# Substitutions in a nanobody against an Anopheles cystatin domain-containing protein

The target was a cystatin domain-containing protein from Anopheles.

Target sequence: MAEEQQKEELCGGVQAEDDLQNPEHDKRITTALATTDGHAGKSYKMHSVTKQVVAGMKYVYIISFESDDSDQKYMISVWERPWLKDPAEAQIITFKEYTPNE

Starting nanobody, numbered sequentially rather than by an antibody scheme: QVQLVESGGGLVQPGGSLRLSCAASGITISDNALGWYRQAPGKQRELVARSRYRLKSIYADSVKGRFTISRDNDKSTVYLQMNSLKPEDTAVYYCNIIIIDDYRGTVSESWGQGTQVTVSS

Folding the sequences together gives this model.
């Protein structure tokens, strides 16, 4: 009982997400890649996920593509405000190359 | 601080064209989401087009095929080419920038002051 309750953070703060297997993350990443120029449908590794309560929810994914010879990483940021009626406002996605510690 | 200044609005006849410009200062626009919104009298502000680095542009259904968003990152400027204008396109057009790709930051949003577009015969 206590162990399961502790897994669900109750304070509402910013958290690193440990559940990289959550299919909603793959849905967000797949949606983002479908809108890129040249990365739609690529297989990827999800290196990390962060989740932050803002006006809505902000997810930040660090991924790499399995087809690449390099270890180039990419940052996908997703801002979700599900109460908005326009889907293009309810989910705002950005994408960029990511270099740690720069 | 981020500032956005729109220009290029005016009066045009139906079927005409206008090109809006939005000059950004205080930020590098290359990694950010930039968009054009519009607000007609008595209506809510609505997204018209959004450009994002390395992502396909988004357009409202009502403007697809007629409007084109583009950007010049070296000039920190985003454009909206508006062709085949209709009276229904009459509105104040606003430029917007959204920053959500900071791994540790918050969401940041900035707006310009707007430029009037009037389509009337």
């Amino acid at each position: 009982m206590a162990e399961e309750q502790q897994k669900e953070e109750l304070c509402g703060g910013v958290q690193a997400e440990d559940d990289l297997q959550n299919p909603e993350h793959d849905k967000r990443i797949t949606t983002a890649l479908a809108t890129t120029d040249g990365h739609a449908g690529k297989s990827y590794k999800m290196h990390s996920v962060t989740k932050q309560v803002v006006a809505g929810m902000k997810y930040v994914y660090i991924i790499s593509f399995e087809s690449d010879d390099s270890d180039q990483k990419y940052m996908i940021s997703v801002w979700e405000r599900p109460w908005l009626k326009d889907p293009a406002e309810a989910q705002i996605i950005t994408f960029k190359e990511y270099t740690p510690n720069e | 601080q981020v500032q956005l200044v729109e220009s290029g609005g005016g009066l045009v006849q139906p079927g005409g064209s206008l090109r809006l410009s939005c000059a950004a200062s205080g930020i590098t626009i290359s990694d950010n989401a930039l968009g054009w919104y519009r607000q007609a009298p008595g209506k809510q502000r609505e997204l018209v087009a959004r450009s994002r680095y390395r992502l396909k542009s988004i357009y409202a259904d009502s403007v697809k095929g007629r409007f084109t968003i583009s950007r010049d990152n070296d000039k920190s400027t985003v454009y909206l080419q508006m062709n085949s204008l209709k009276p229904e396109d009459t509105a104040v057009y606003y430029c917007n920038i959204i920053i959500i790709d900071d791994y540790r930051g918050t969401v940041s949003e900035s707006w310009g002051q707007g430029t009037q577009v009037t389509v009337s015969s």

All structures and outcomes described here were predicted by computation, and none was tested in the laboratory.

Step 1. The substitution L to F at position 55, in CDR2, was predicted to loosen the hold on the target greatly relative to the starting design, which served as the first baseline. Binder L55 had nestled among the target's T36 and the strand residues I93, T94 and F95. With phenylalanine, the complex could not be modelled reliably. The rigid ring may have been too large for a site that accommodated a branched leucine.

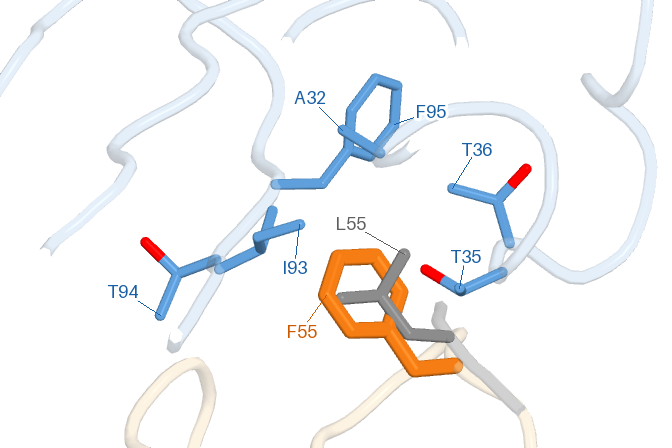
L to F at position 55 near target T36, I93, T94 and F95, with the old side chain in gray, the new one in orange and target residues in blue. In every panel, a dashed line is a polar contact in that particular model; a bond that most other predictions lack is treated as absent in the text.

Step 2. For Y to S at position 53 with K to D at position 56, the predicted effect on binding was unfavorable. In CDR2, Y53 had rested against target K96 and E97 and hydrogen-bonded to E97, whereas the short serine only grazed target F95. Binder D56 kept the lysine's contacts with target T35, including a hydrogen bond between backbones. The missing tyrosine was thus the likelier cause, although the substitutions were not separated.

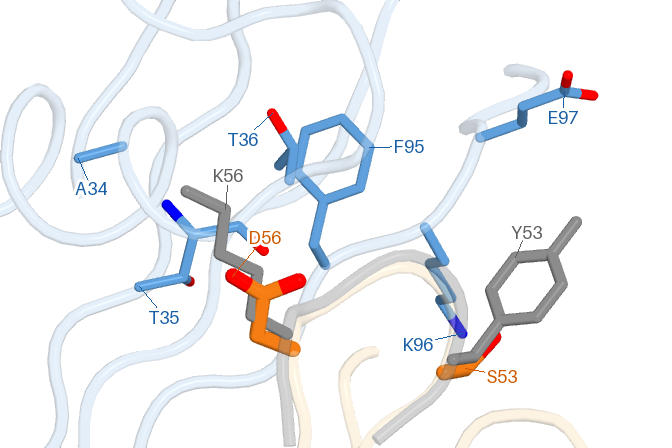
Y to S at position 53 and K to D at position 56, with target T35, F95, K96 and E97.

Step 3. In the computational screen, Y to N at position 53 with G to R at position 105 was predicted to weaken binding. Like serine, asparagine lost the contacts with target K96 and E97. In CDR3, R105 exchanged the glycine's backbone hydrogen bond to target K58 for one to target Q52 and reached target V14, while binder D102 gained a salt bridge to target K58. These additions apparently did not offset the losses.

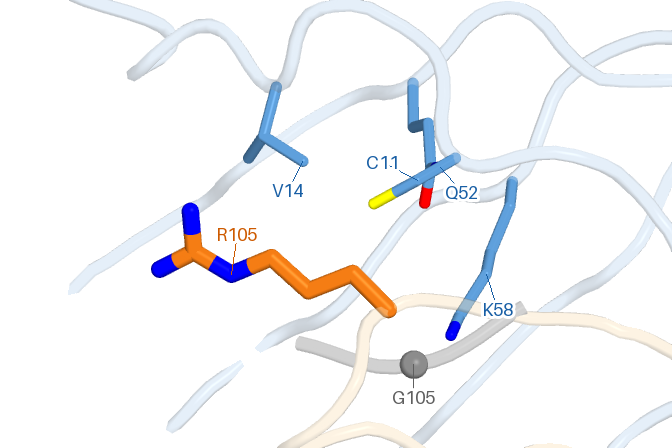
G to R at position 105, with target C11, V14, Q52 and K58.

Step 4. With R to F at position 104, the model predicted that the target would be held more tightly. This CDR3 arginine had made no lasting contact, and the phenylalanine lightly brushed target V14, while framework residue L47 lost contact with target E89. A hydrophobic ring plausibly suited the valine better than a charged group did, but so light a touch explained little. This design became the baseline.

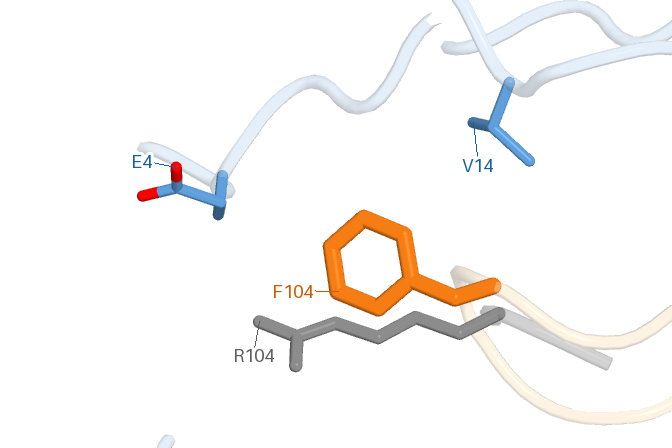
R to F at position 104, with target E4 and V14.

Step 5. The substitution I to F at position 100 was computed to be unfavorable for binding. From CDR3, I100 had lain across target S77, W79, I92 and T94. The ring kept these neighbors and added target K58. Nearby, however, binder D102 traded its backbone hydrogen bond to target K58 for a salt bridge, and binder Y103 left target M75. The extra bulk may have displaced the loop, so that touching more of the target brought no benefit.

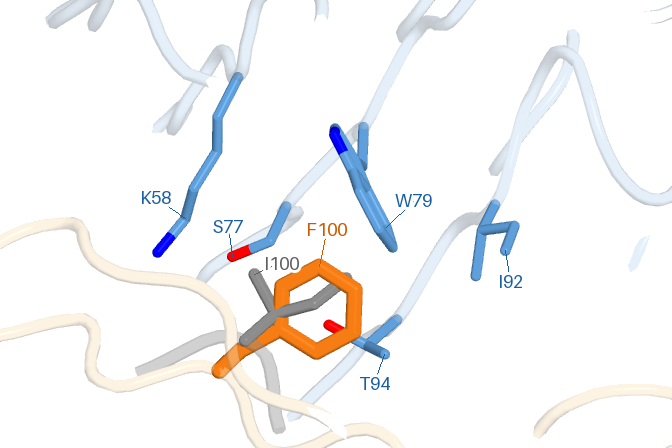
I to F at position 100, with target K58, S77, W79, I92 and T94.

Step 6. The screen predicted that T to I at position 106 would weaken binding. This CDR3 threonine had only skimmed target Q52, V54 and K58, and isoleucine skimmed Q52 and K58. So small a difference did not explain the result, though a hydrocarbon side chain may have been ill suited to these polar neighbors.

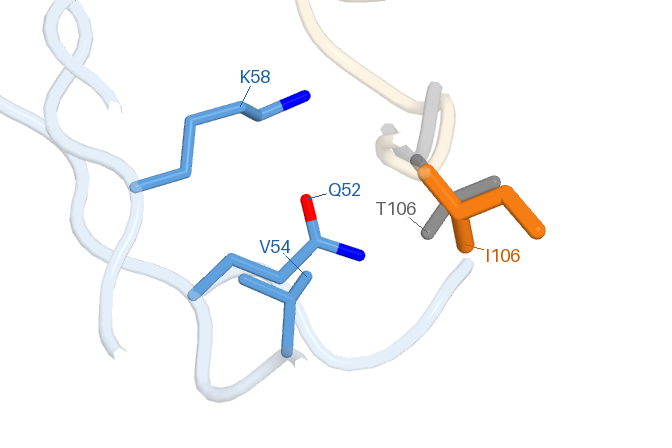
T to I at position 106, with target Q52, V54 and K58.

Step 7. Were R to T at position 52 and F to R at position 104 adopted, the target was expected to be held about equally tightly. Binder T52 lay against target T94 in place of the arginine's hydrogen bond to the backbone of target I93, and binder Y53 lost its contacts with target K96 and E97. The restored R104 grazed target V14. Since phenylalanine had been preferred there in step 4, threonine may have compensated for its removal. The baseline was unchanged.

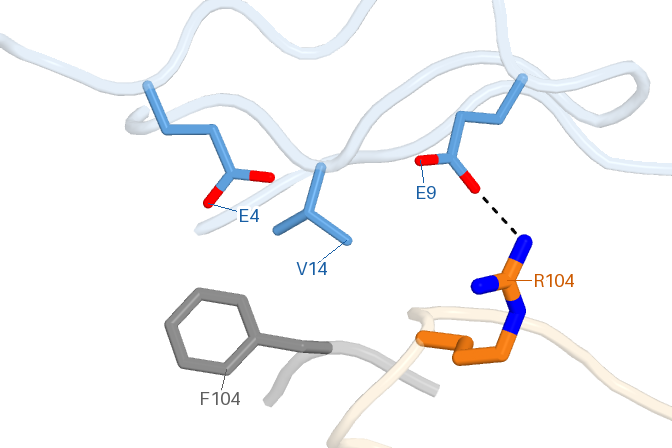
F to R at position 104, with target E4, E9 and V14.

Step 8. For D to S at position 101 with D to K at position 102, the computed effect was unfavorable. Binder S101 took up a backbone hydrogen bond to target K58, but K102 lost the one its aspartate had made and found no stable partner. Binder Y103 again left target M75. Removing acidic groups and adding a positive charge near target K58 may have been costly, though neither substitution was tried alone.

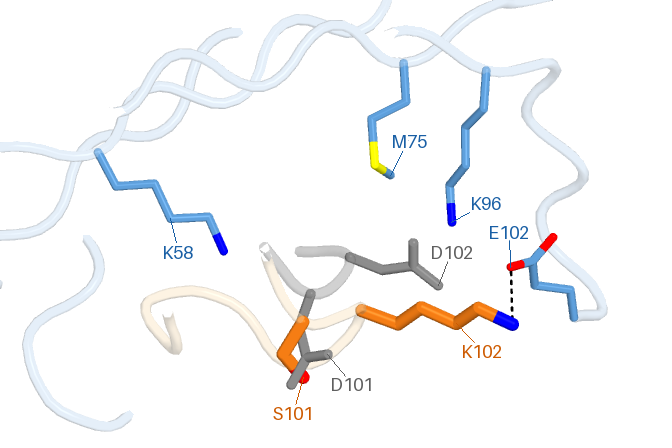
D to S at position 101 and D to K at position 102, with target K58, M75 and K96.

Step 9. In the screen, R to K at position 50 was predicted to weaken binding greatly. This CDR2 arginine had formed a salt bridge with target E89, hydrogen-bonded to the backbone of target A88 and leaned on target I92. Lysine kept only the salt bridge, and binder R52 and Y53 also lost hydrogen bonds. Charge alone was evidently insufficient, and the broad, flat guanidinium group may have helped to seat the whole loop.

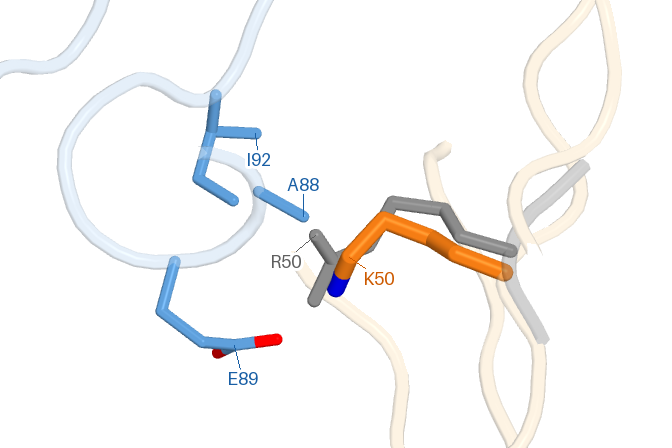
R to K at position 50, with target A88, E89 and I92.

Step 10. With D to M at position 31 and Y to W at position 53, the target was predicted to be held more weakly. In CDR1, methionine still touched target K96 but could not form the aspartate's salt bridge. Binder W53 also stayed against target K96 but, lacking the tyrosine hydroxyl, made no hydrogen bond to target E97. Either loss could have contributed.

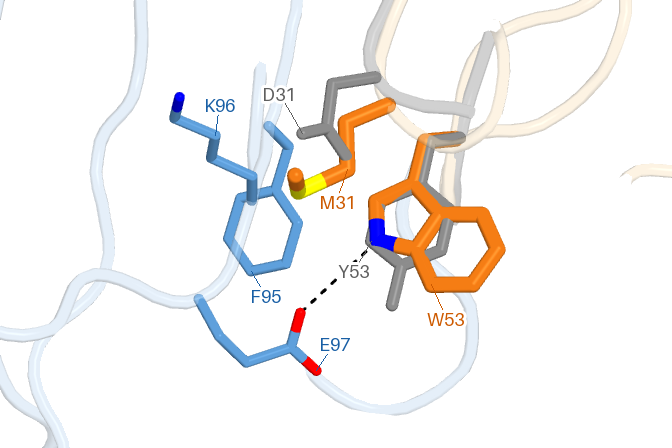
D to M at position 31 and Y to W at position 53, with target F95, K96 and E97.

Step 11. Together, K to H at position 56, I to N at position 100 and V to P at position 107 had a favorable predicted effect on binding. Binder H56 kept the contacts with target T35 and added packing and a hydrogen bond at target T36. Binder N100 replaced hydrophobic packing with hydrogen bonds to target S77 and T94, both polar strand residues. Binder P107 added target V54 to its neighbors K58 and W79, and may have stiffened CDR3. No single substitution could be credited, and all three entered the baseline.

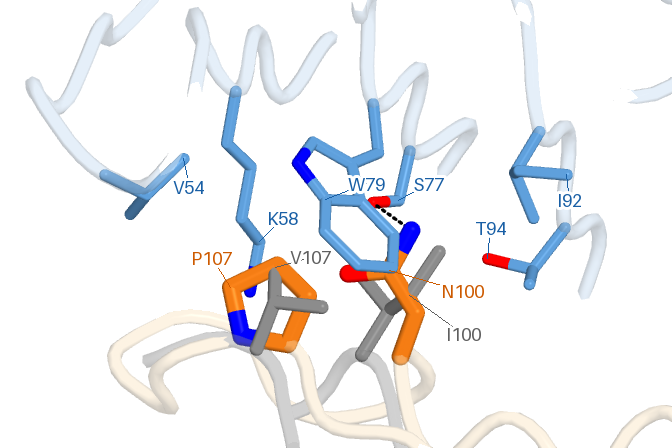
I to N at position 100 and V to P at position 107, with target V54, K58, S77, W79 and T94.

Step 12. The screen predicted weaker binding for D to W at position 101, F to V at position 104 and S to F at position 108. Binder W101 lost a backbone hydrogen bond to target K96. In this baseline F104 sat against target C11 and V14, whereas the smaller valine merely grazed target V14 and Q52. Binder F108 made no more of target W79 than serine had. The added rings thus found little to cover, while binder H56 and N100 lost hydrogen bonds.

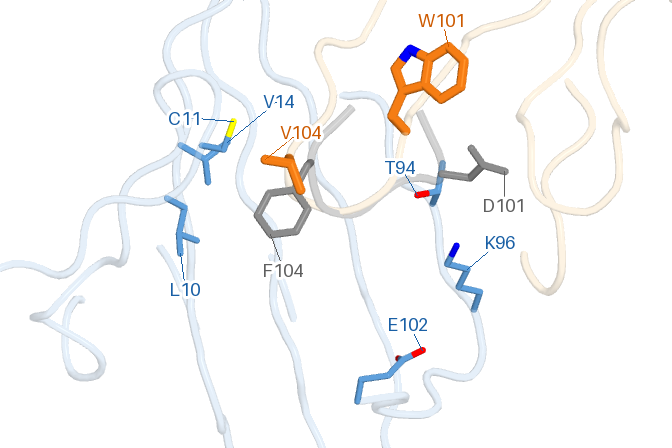
D to W at position 101 and F to V at position 104, with target C11, V14 and K96.

Step 13. Had L to G at position 55 and N to H at position 100 been adopted, the modelled hold on the target would have been far weaker. Glycine, having no side chain, vacated the leucine's site beside target I93, T94 and F95. Binder H100 touched target S77 and T94 without the asparagine's hydrogen bonds. The blame could not be divided, but together with step 1 the result suggested that position 55 needed a side chain of intermediate size.

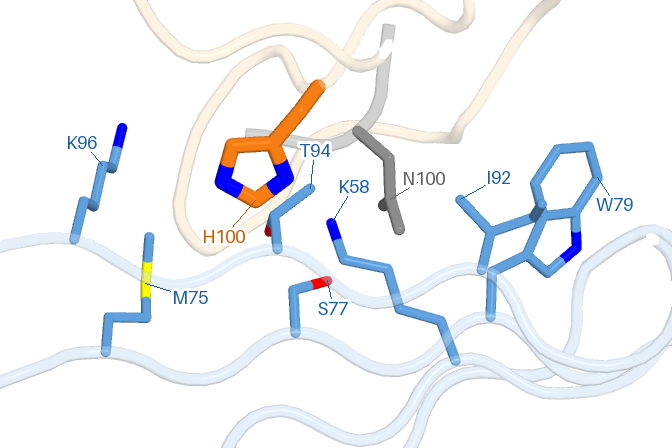
N to H at position 100, with target K58, S77, W79 and T94.

Step 14. For H to K at position 56 with P to V at position 107, the predicted effect was strongly unfavorable. These reversions removed the contacts of position 56 with target T36 and of position 107 with target V54 and K58, and binder Y103 came away from target V60 and I62. Because N100 remained, the asparagine alone could not account for the gain in step 11. Histidine, proline or both appeared necessary.

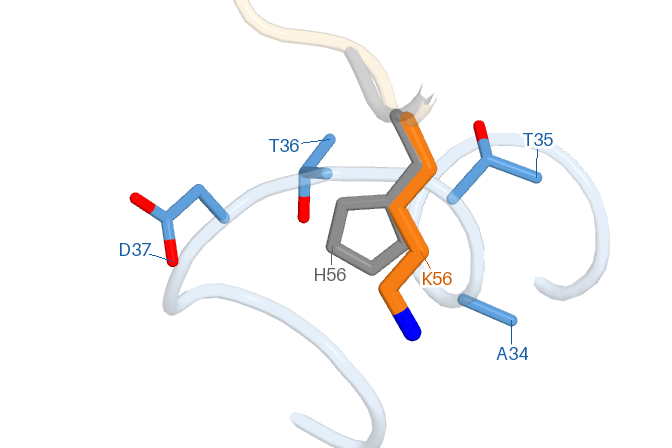
H to K at position 56, with target T35, T36 and D37.

Step 15. In the screen, D to K at position 31 with A to P at position 33 was predicted to strengthen binding. Binder K31 lay against target K96, giving up the aspartate's salt bridge, which was therefore dispensable in this setting. Binder P33 met target T94, where alanine had made no lasting contact, and may have steadied CDR1. Binder R50 lost its hydrogen bond to target A88. The contributions were not isolated, and both substitutions were carried into the baseline.

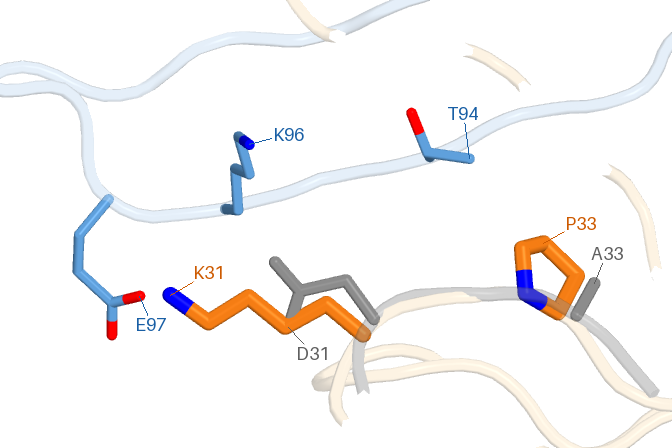
D to K at position 31 and A to P at position 33, with target T94, K96 and E97.

Step 16. With I to T at position 58, the model predicted a weaker hold on the target. This CDR2 isoleucine had rested on A88 in a target helix, and the smaller, more polar threonine made no lasting contact. Even this modest hydrophobic patch seemed worth covering.

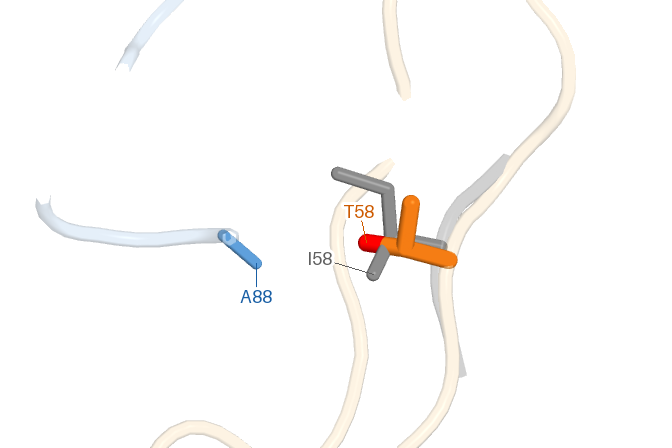
I to T at position 58, with target A88.

Step 17. For N to Y at position 100, G to Q at position 105 and P to W at position 107, the computed effect was strongly unfavorable. In the baseline, N100 had hydrogen-bonded to target K58 and S77, the G105 backbone to target K58, and P107 had fitted against target V54, K58 and W79. The variant yielded no dependable binding arrangement. Enlarging all three residues probably crowded CDR3 against the target's strands.

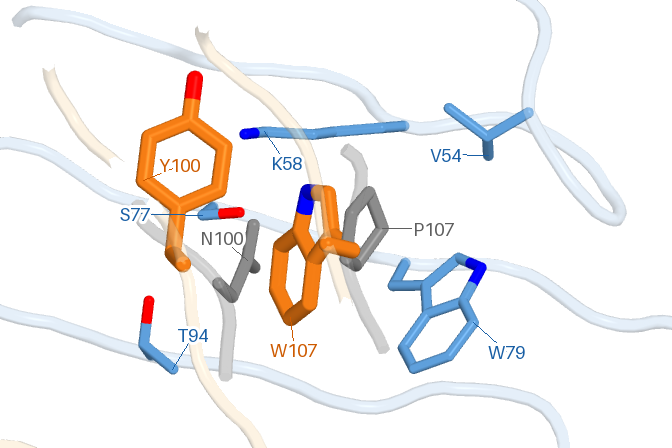
N to Y at position 100 and P to W at position 107, laid onto the earlier design's pose, with target V54, K58, S77, W79 and T94.

The best design was that of step 15, which was confidently modelled and predicted to bind far better than the start. It carried K31, P33, H56, N100, F104 and P107.

Final nanobody: QVQLVESGGGLVQPGGSLRLSCAASGITISKNPLGWYRQAPGKQRELVARSRYRLHSIYADSVKGRFTISRDNDKSTVYLQMNSLKPEDTAVYYCNIIINDDYFGTPSESWGQGTQVTVSS

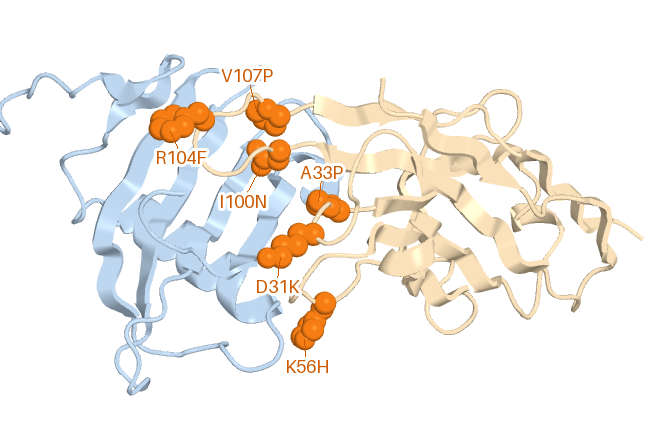
The final complex, with the target in pale blue, the binder in pale orange and side chains that differ from the start as orange spheres.

In CDR2, the predictions favored arginine at position 50 facing target E89, tyrosine at 53 against target K96 and E97, leucine at 55 between target T36 and the I93 to F95 strand, and hydrophobic isoleucine at 58 over target A88. Binder R54, never varied, paired with target E97. Histidine at 56, beside target T35 and T36, was favored as part of a group, as were K31 and P33 in CDR1, facing target K96 and T94.

In CDR3, the predictions favored compact residues around target K58, S77 and W79: asparagine at 100 in company with H56 and P107, and glycine at 105. Aromatic rings had their place at 104, near target C11 and V14, and at the unvaried Y103, against target I62 and M75. The predictions argued against lysine at 50, a much larger or smaller residue at 55, loss of the tyrosine at 53, isoleucine at 106, replacement of the acidic pair at 101 and 102, and bulky rings at 100.